# Shaping a nanobody against a bacterial serine/threonine kinase

The target is a serine/threonine protein kinase from Gammaproteobacteria.

Target sequence: MGMISIYETGKMRVEIGNDEVVKIFKVRPRYKKRYNCEKLALLRLKGLSGFPEIIKYKDDDTTLTMTRLFGENKEQLSDEALQHLRLLVEKMLSAGVARHSLPERDLLIKGGKVSIVDFERVTLRGSPWSPMWLISKKVTRFHLLRLISRHNSALLSEKEKNKLAYFSNIREKLQVLKRLRSKGRKVWRSKTKPGEYTNKFESEKAKK

Starting nanobody, numbered sequentially rather than by an antibody scheme: EVQLVESGGGLVQAGGSLRLSCVASGINLANNMMAWYRQPPGNERDWVATIEGGFMVSADSVKGRFTVSRDNAKNTLYLQMNSLEPEDTATYYCWDFARKIWGQGTLVTVSS

Computed backbone of the complex, before any changes:
Amino acid sequence: MGMISIYETGKMRVEIGNDEVVKIFKVRPRYKKRYNCEKLALLRLKGLSGFPEIIKYKDDDTTLTMTRLFGENKEQLSDEALQHLRLLVEKMLSAGVARHSLPERDLLIKGGKVSIVDFERVTLRGSPWSPMWLISKKVTRFHLLRLISRHNSALLSEKEKNKLAYFSNIREKLQVLKRLRSKGRKVWRSKTKPGEYTNKFESEKAKK
Amino acid sequence: EVQLVESGGGLVQAGGSLRLSCVASGINLANNMMAWYRQPPGNERDWVATIEGGFMVSADSVKGRFTVSRDNAKNTLYLQMNSLEPEDTATYYCWDFARKIWGQGTLVTVSS
């Protein structure tokens, strides 16, 4: 592994080489679940362009080695990138991998093409007809539509705008219910944490 | 020099079918990410469908009616358009993501 850049938190260590990324899941609550989730997701995505390709893994050390993807995180995605992302989402869902969110920080943009990174929190297809899988696909597509709407709502059809409005209303009601139940602790969340290993490393610390 | 040439456009009655072709020269289209876009009269270009390898995705407005395919032996990308509606009237363009080039376009007119 050529030049090495390191990104480290309390939950994981990410070592970036010239062509490979090594992700080490540190011993923390549910770390084996996160490790297995990403390992299994990457195995299903193997051979599909637009995703990291798993090279090897060590279960005893909860360590994944994968191909390095290049590109930049961008606050504004072009129309071309947004339409390409539609294709990536369908490839991912066809492989039996559904995401719980689709934030811009997990998207790398290069030459009008998009890549998706960070698969430690996904739903993996068991049965194609299970209600849980069907719902997970809808959730993934909802986040795609919401992302497209934030960047250029003109790219959405009227049917898609209606779907987005319907699911957004449901999501808002569920968030109100969660706030009413979850009174104890406000969770400080850093929005720059464990999913952005490639962009962060290349722009700031990877230049060592 | 790399070029994309669309053909197969014309006048067709509502409910009819049409197949557009996009022939590439100077490059090999096999497994490249390609797309179809269309520009209705007086409007901006709209995305129609994208294909890469064996995967295709299309806009909701054409889903189930339009299919993208390619013939690697002829270095040609196709857009099969079925159940055409007057709203499908547009100039249709193919797009190569790798080289960021457009074809010249082919006009499709759907009469009611």

All structures and effects on binding described here come from computation, not from experiment.

## CDR3 and the target's glycine loop

Round 1 makes F97N in CDR3, which is predicted to boost binding. The binder's F97 rests against the target's helical E80, whereas N97 hydrogen-bonds to the backbone of target G111, in a loop. Meanwhile binder E52 trades a hydrogen bond with target S49 for one with H84 and gains a salt bridge to K113. Glycine leaves its backbone accessible, which may suit a small amide better than an aromatic ring. F97N enters the parent sequence, the best design so far, on which the next mutation is made.

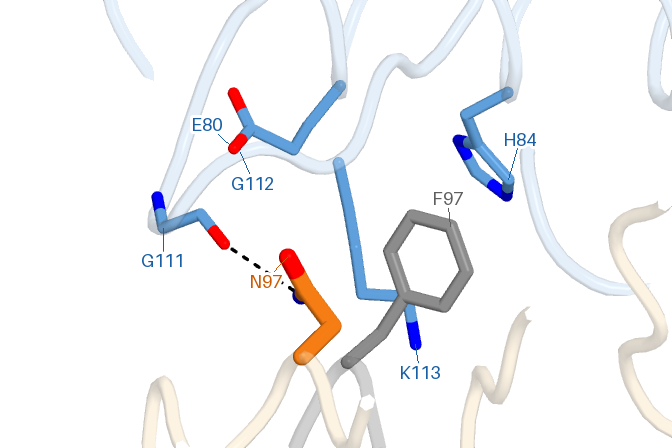
F97N with the old side chain in gray, the new one in orange, and target E80, H84, G111, G112 and K113 in blue. Throughout, dashed lines are the polar contacts of just the one model drawn; the text goes by what most predictions agree on, which may be fewer bonds.

## CDR2 and CDR1

In round 2, E52D+F55W in CDR2 comes out far behind in the prediction. The parent's E52 forms salt bridges with target K91 and K113, while F55 lies against target L48, L87 and K91. The variant cannot be placed reliably on the target. Aspartate may be too short to reach both lysines, or tryptophan too bulky, but the effects cannot be separated.

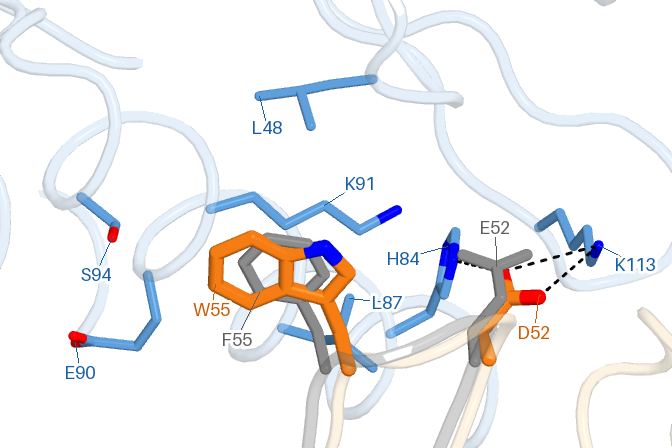
E52D+F55W among target residues including L48, H84, L87, K91 and K113.

Round 3 combines L29I+I51T, and predicted affinity increases greatly. Binder position 29, in CDR1, makes no lasting target contact with either side chain, and position 51, in CDR2, only grazes target L87 before and after. The contacts do not explain the gain, and neither mutation can be credited alone. Both join the parent sequence.

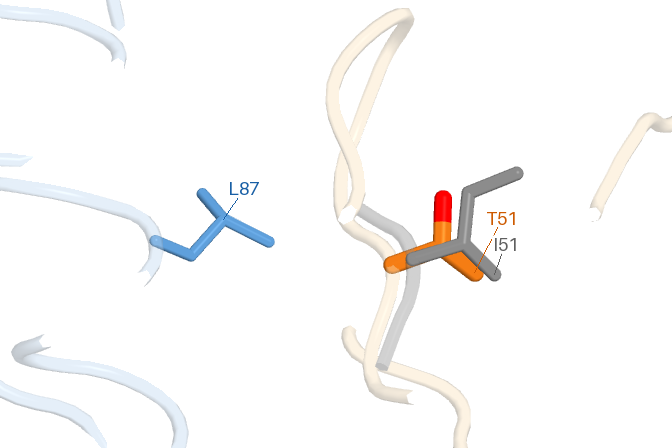
I51T beside target L87.

## CDR3 between target E80 and G111

Round 4 introduces K100R in CDR3, which is predicted to be strongly deleterious. Binder K100 donates a hydrogen bond to the backbone of target G111; R100 loses it and merely brushes target E80. The charge is unchanged, so the broad, flat guanidinium group may simply fit less well than lysine's compact tip. The parent keeps K100.

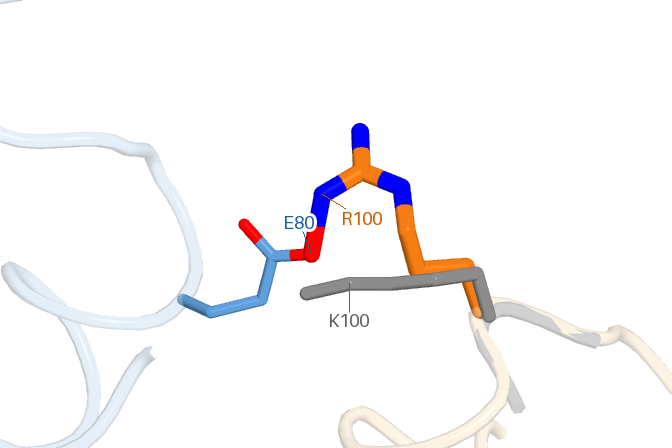
K100R near target E80, with the old binder superimposed on the new pose.

Round 5 makes the reversion N97F, and predicted affinity decreases sharply. The hydrogen bond to target G111 gives way to packing against target E80. In CDR2, binder E52 also stops packing against target H84, and binder F55 against target L87. This mirrors round 1 and suggests that position 97 influences how the neighbouring loop sits. N97 stays.

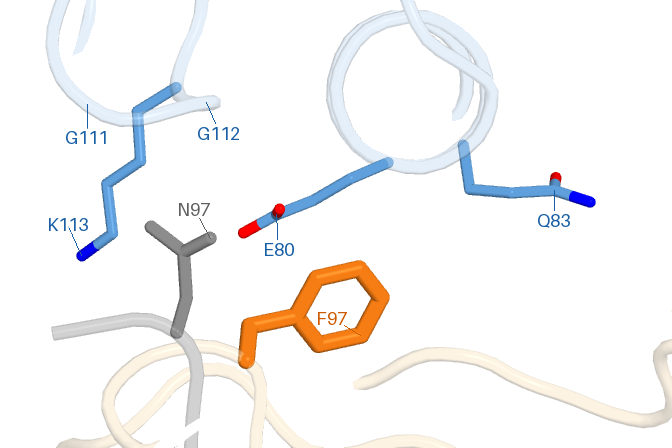
N97F with target E80, Q83, G111, G112 and K113.

In round 6, M56S+N97F comes out far behind the parent sequence in the prediction. Binder M56, in CDR2, has only a glancing contact with target L87, while N97 holds the target's G111 backbone. No dependable model of the new complex emerges. N97F is costly enough alone that it could account for the result, and the pair is dropped.

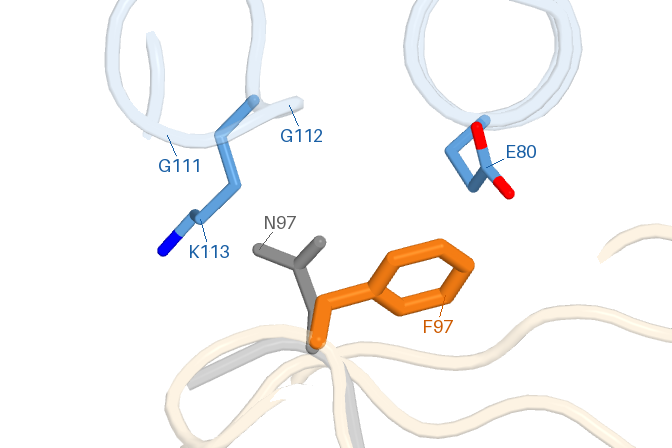
N97F near target E80, G111, G112 and K113, with the variant overlaid on the parent's pose.

## CDR2 along the target helix, and the edge of CDR3

Round 7 tests V57K in CDR2, which is predicted to diminish binding. Binder V57 nestles against R86, L87 and E90 on a target helix. With lysine, the nanobody adopts a different pose in which K57 touches target L155. A long, charged side chain probably fits poorly where valine covers a leucine next to an arginine, even with a glutamate nearby. V57 is retained.

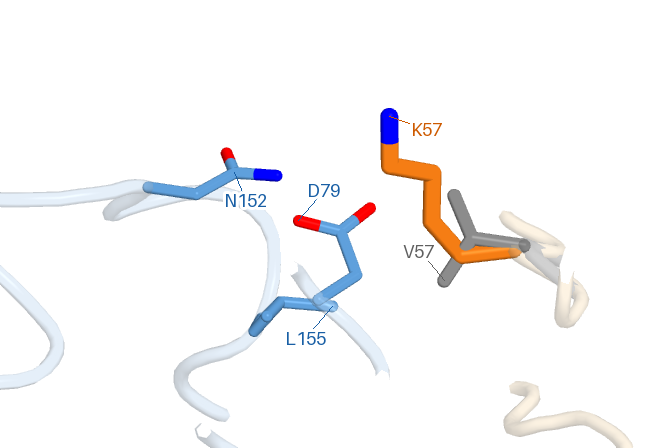
V57K with target D79, N152 and L155, with the old binder superimposed on the new pose.

Round 8 pairs M56S+K100R, and predicted affinity decreases. Binder S56 skims target L87 much as methionine does. R100 now forms a salt bridge with target E80 in place of lysine's hydrogen bond to target G111, so a new charge pair does not guarantee an improvement. The loss is smaller than with K100R alone, but the parent sequence stands.

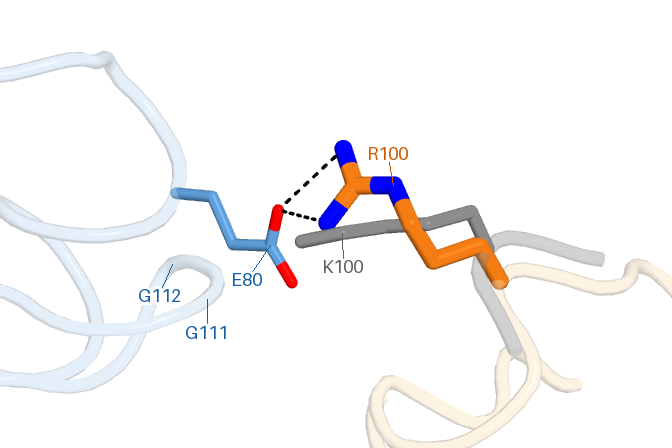
K100R with target E80, G111 and G112.

## CDR1 facing target H84 and K113

Round 9 makes M33V in CDR1, which is predicted to diminish binding greatly. Binder M33 reaches across target E80, H84 and K113. Valine is shorter and branches close to the backbone, so it may cover this patch less readily in this parent. The variant has no trustworthy pose against which to check that idea, and it is set aside.

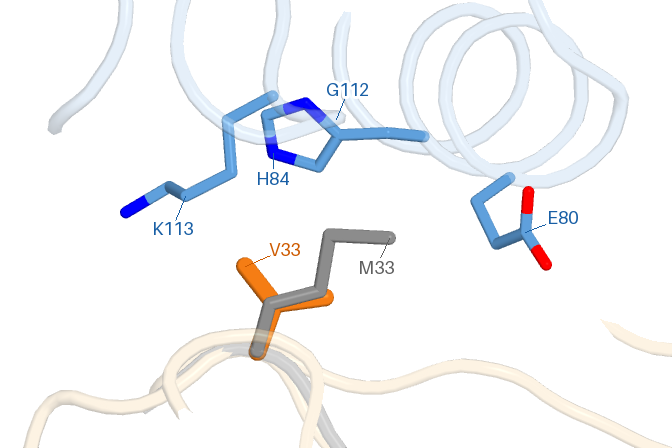
M33V near target E80, H84, G112 and K113, with the variant overlaid on the parent's pose.

Round 10 makes M33V+M56S, which comes out ahead in the prediction. Binder V33 still touches target H84 and K113 but leaves E80, and S56 remains at the margin of target L87. Binder N97 now packs against target E80 and hydrogen-bonds to its backbone, while binder E52 regains its bond to target S49. Both N97 and K100 give up their hydrogen bonds to target G111.

Only M56S distinguishes this variant from that of round 9, yet its own contacts do not explain the reversal. Serine may let the loops settle around the smaller valine, with N97 taking over the E80 contact. Both mutations enter the parent sequence.

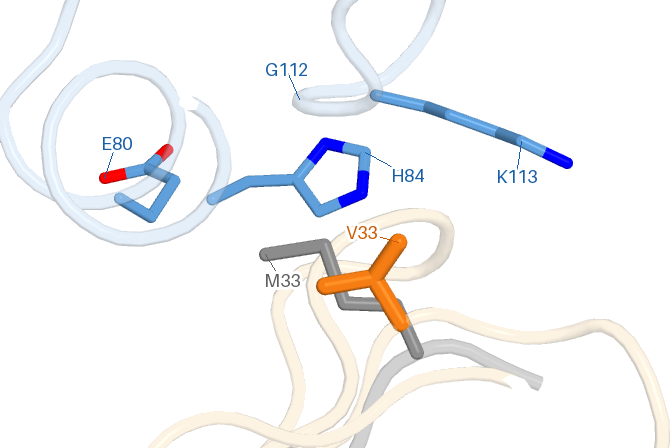
M33V with target E80, H84, G112 and K113.

## CDR3 between the target's helix and loop

In round 11, S58Y+N97F is predicted to be deleterious. Binder position 58, in CDR2, has no persistent target contact in either form. The parent's N97 links the backbones of target E80 and G112 through hydrogen bonds; F97 instead lies against target E80, H84 and K113. Binder E52 also loses its hydrogen bond to H84 and salt bridge to K113. Earlier rounds make phenylalanine the likelier cause, although S58Y is not tested alone. Neither is kept.

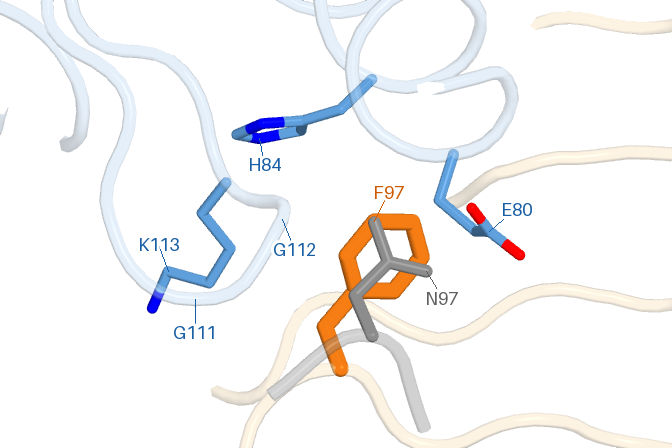
N97F with target E80, H84, G111, G112 and K113.

Round 12 introduces N97D, and predicted affinity decreases steeply. No reliable arrangement of the complex is found. Aspartate is nearly the same size as asparagine, but its charged side chain cannot donate hydrogen bonds and would sit beside the target's acidic E80. Small size alone therefore seems insufficient, and the parent keeps its neutral amide.

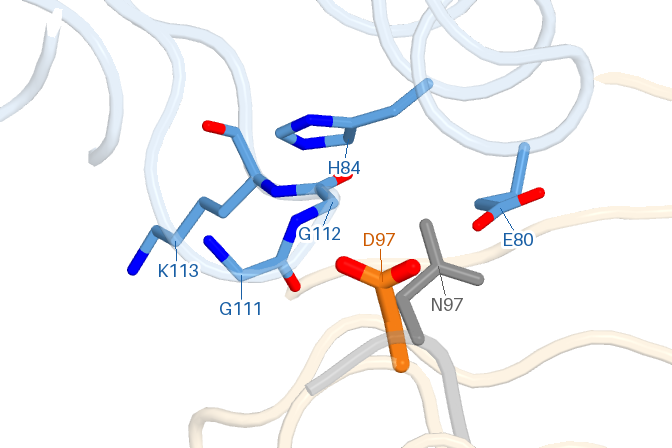
N97D near target E80, H84, G111, G112 and K113, with the variant overlaid on the parent's pose.

Round 13 tests A98D, which comes out behind in the prediction. Binder A98 makes a main-chain hydrogen bond with the backbone of target G111. D98 replaces this with packing and a salt bridge to target K113, while binder N97 loses its bond to the backbone of target E80. The charge pair apparently does not repay the lost backbone bonds. A98 stays.

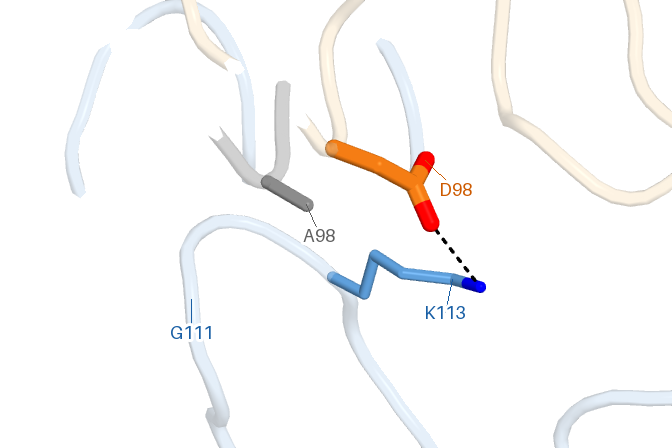
A98D with target G111 and K113.

In round 14, N97F+K100R is predicted to be strongly deleterious. The nanobody shifts: F97 moves onto target D79, E80 and Q83, and R100 finds no stable partner, where K100 at least grazes E80. Binder Y37 and T50 pick up target Q83, but binder W47 loses it, and V33 and E52 lose their links to target K113 and S49, respectively. Each mutation fares badly alone in an earlier parent, so both may contribute. Neither is carried forward.

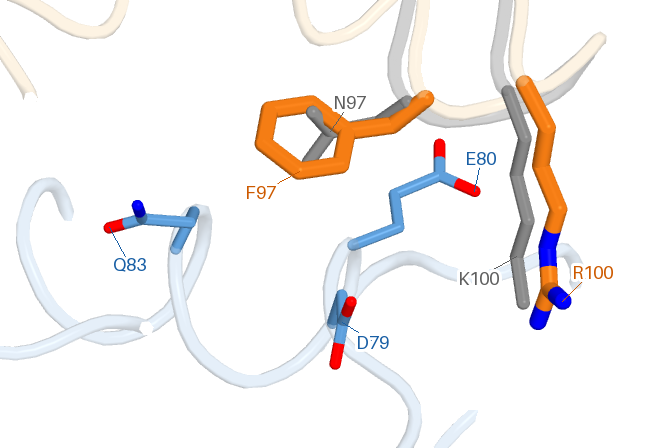
N97F+K100R with target D79, E80 and Q83, with the old binder superimposed on the new pose.

Round 15 combines A98D+K100R, which is predicted to diminish binding greatly. In the parent, A98 bonds to the target's G111 backbone and K100 only brushes target E80; the variant's placement is too uncertain to assign contacts. The loss exceeds that of A98D alone, suggesting that arginine adds a cost even where lysine contributes little direct contact. The parent sequence is unchanged.

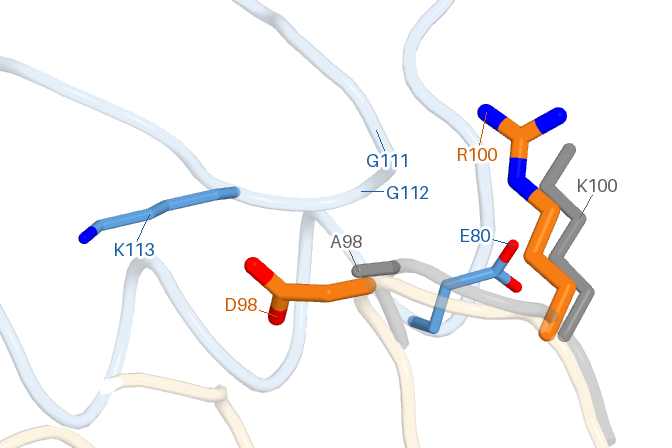
A98D+K100R near target E80, G111, G112 and K113, with the variant overlaid on the parent's pose.

## The whole interface

The best design is that of round 10, carrying L29I+M33V+I51T+M56S+F97N. It comes out far ahead of the starting nanobody in the prediction, and its interface is modelled with confidence.

Final sequence: EVQLVESGGGLVQAGGSLRLSCVASGINIANNVMAWYRQPPGNERDWVATTEGGFSVSADSVKGRFTVSRDNAKNTLYLQMNSLEPEDTATYYCWDNARKIWGQGTLVTVSS

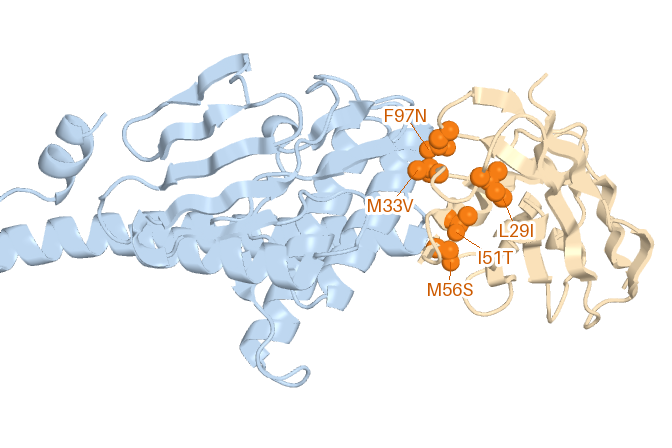
The final complex, with the target in pale blue, the binder in pale orange and the side chains that differ from the start as orange spheres.

The predictions favor a binder that covers the target helix around L87 and hydrogen-bonds to the backbone of the G111–G112 loop. On the helical side, the binder's compact V57 and aromatic F55 provide packing, and E52 reaches target K91, K113, S49 and H84, although E52 and F55 are only tested together. Binder W47 and W95 add aromatic contacts and D60 bonds to target S157, but none of these is varied.

At the loop, the clearest preference is for a small, neutral amide at binder position 97, with alanine at 98 and lysine at 100. Valine at 33 is favored only together with serine at 56, and L29I+I51T is favored as a pair despite almost no direct contact.

The predictions argue against phenylalanine or aspartate at binder position 97, aspartate at 98, arginine at 100, lysine at 57 and the pair E52D+F55W. In CDR3, they favor keeping hydrogen bonds to the target's backbone over exchanging them for salt bridges.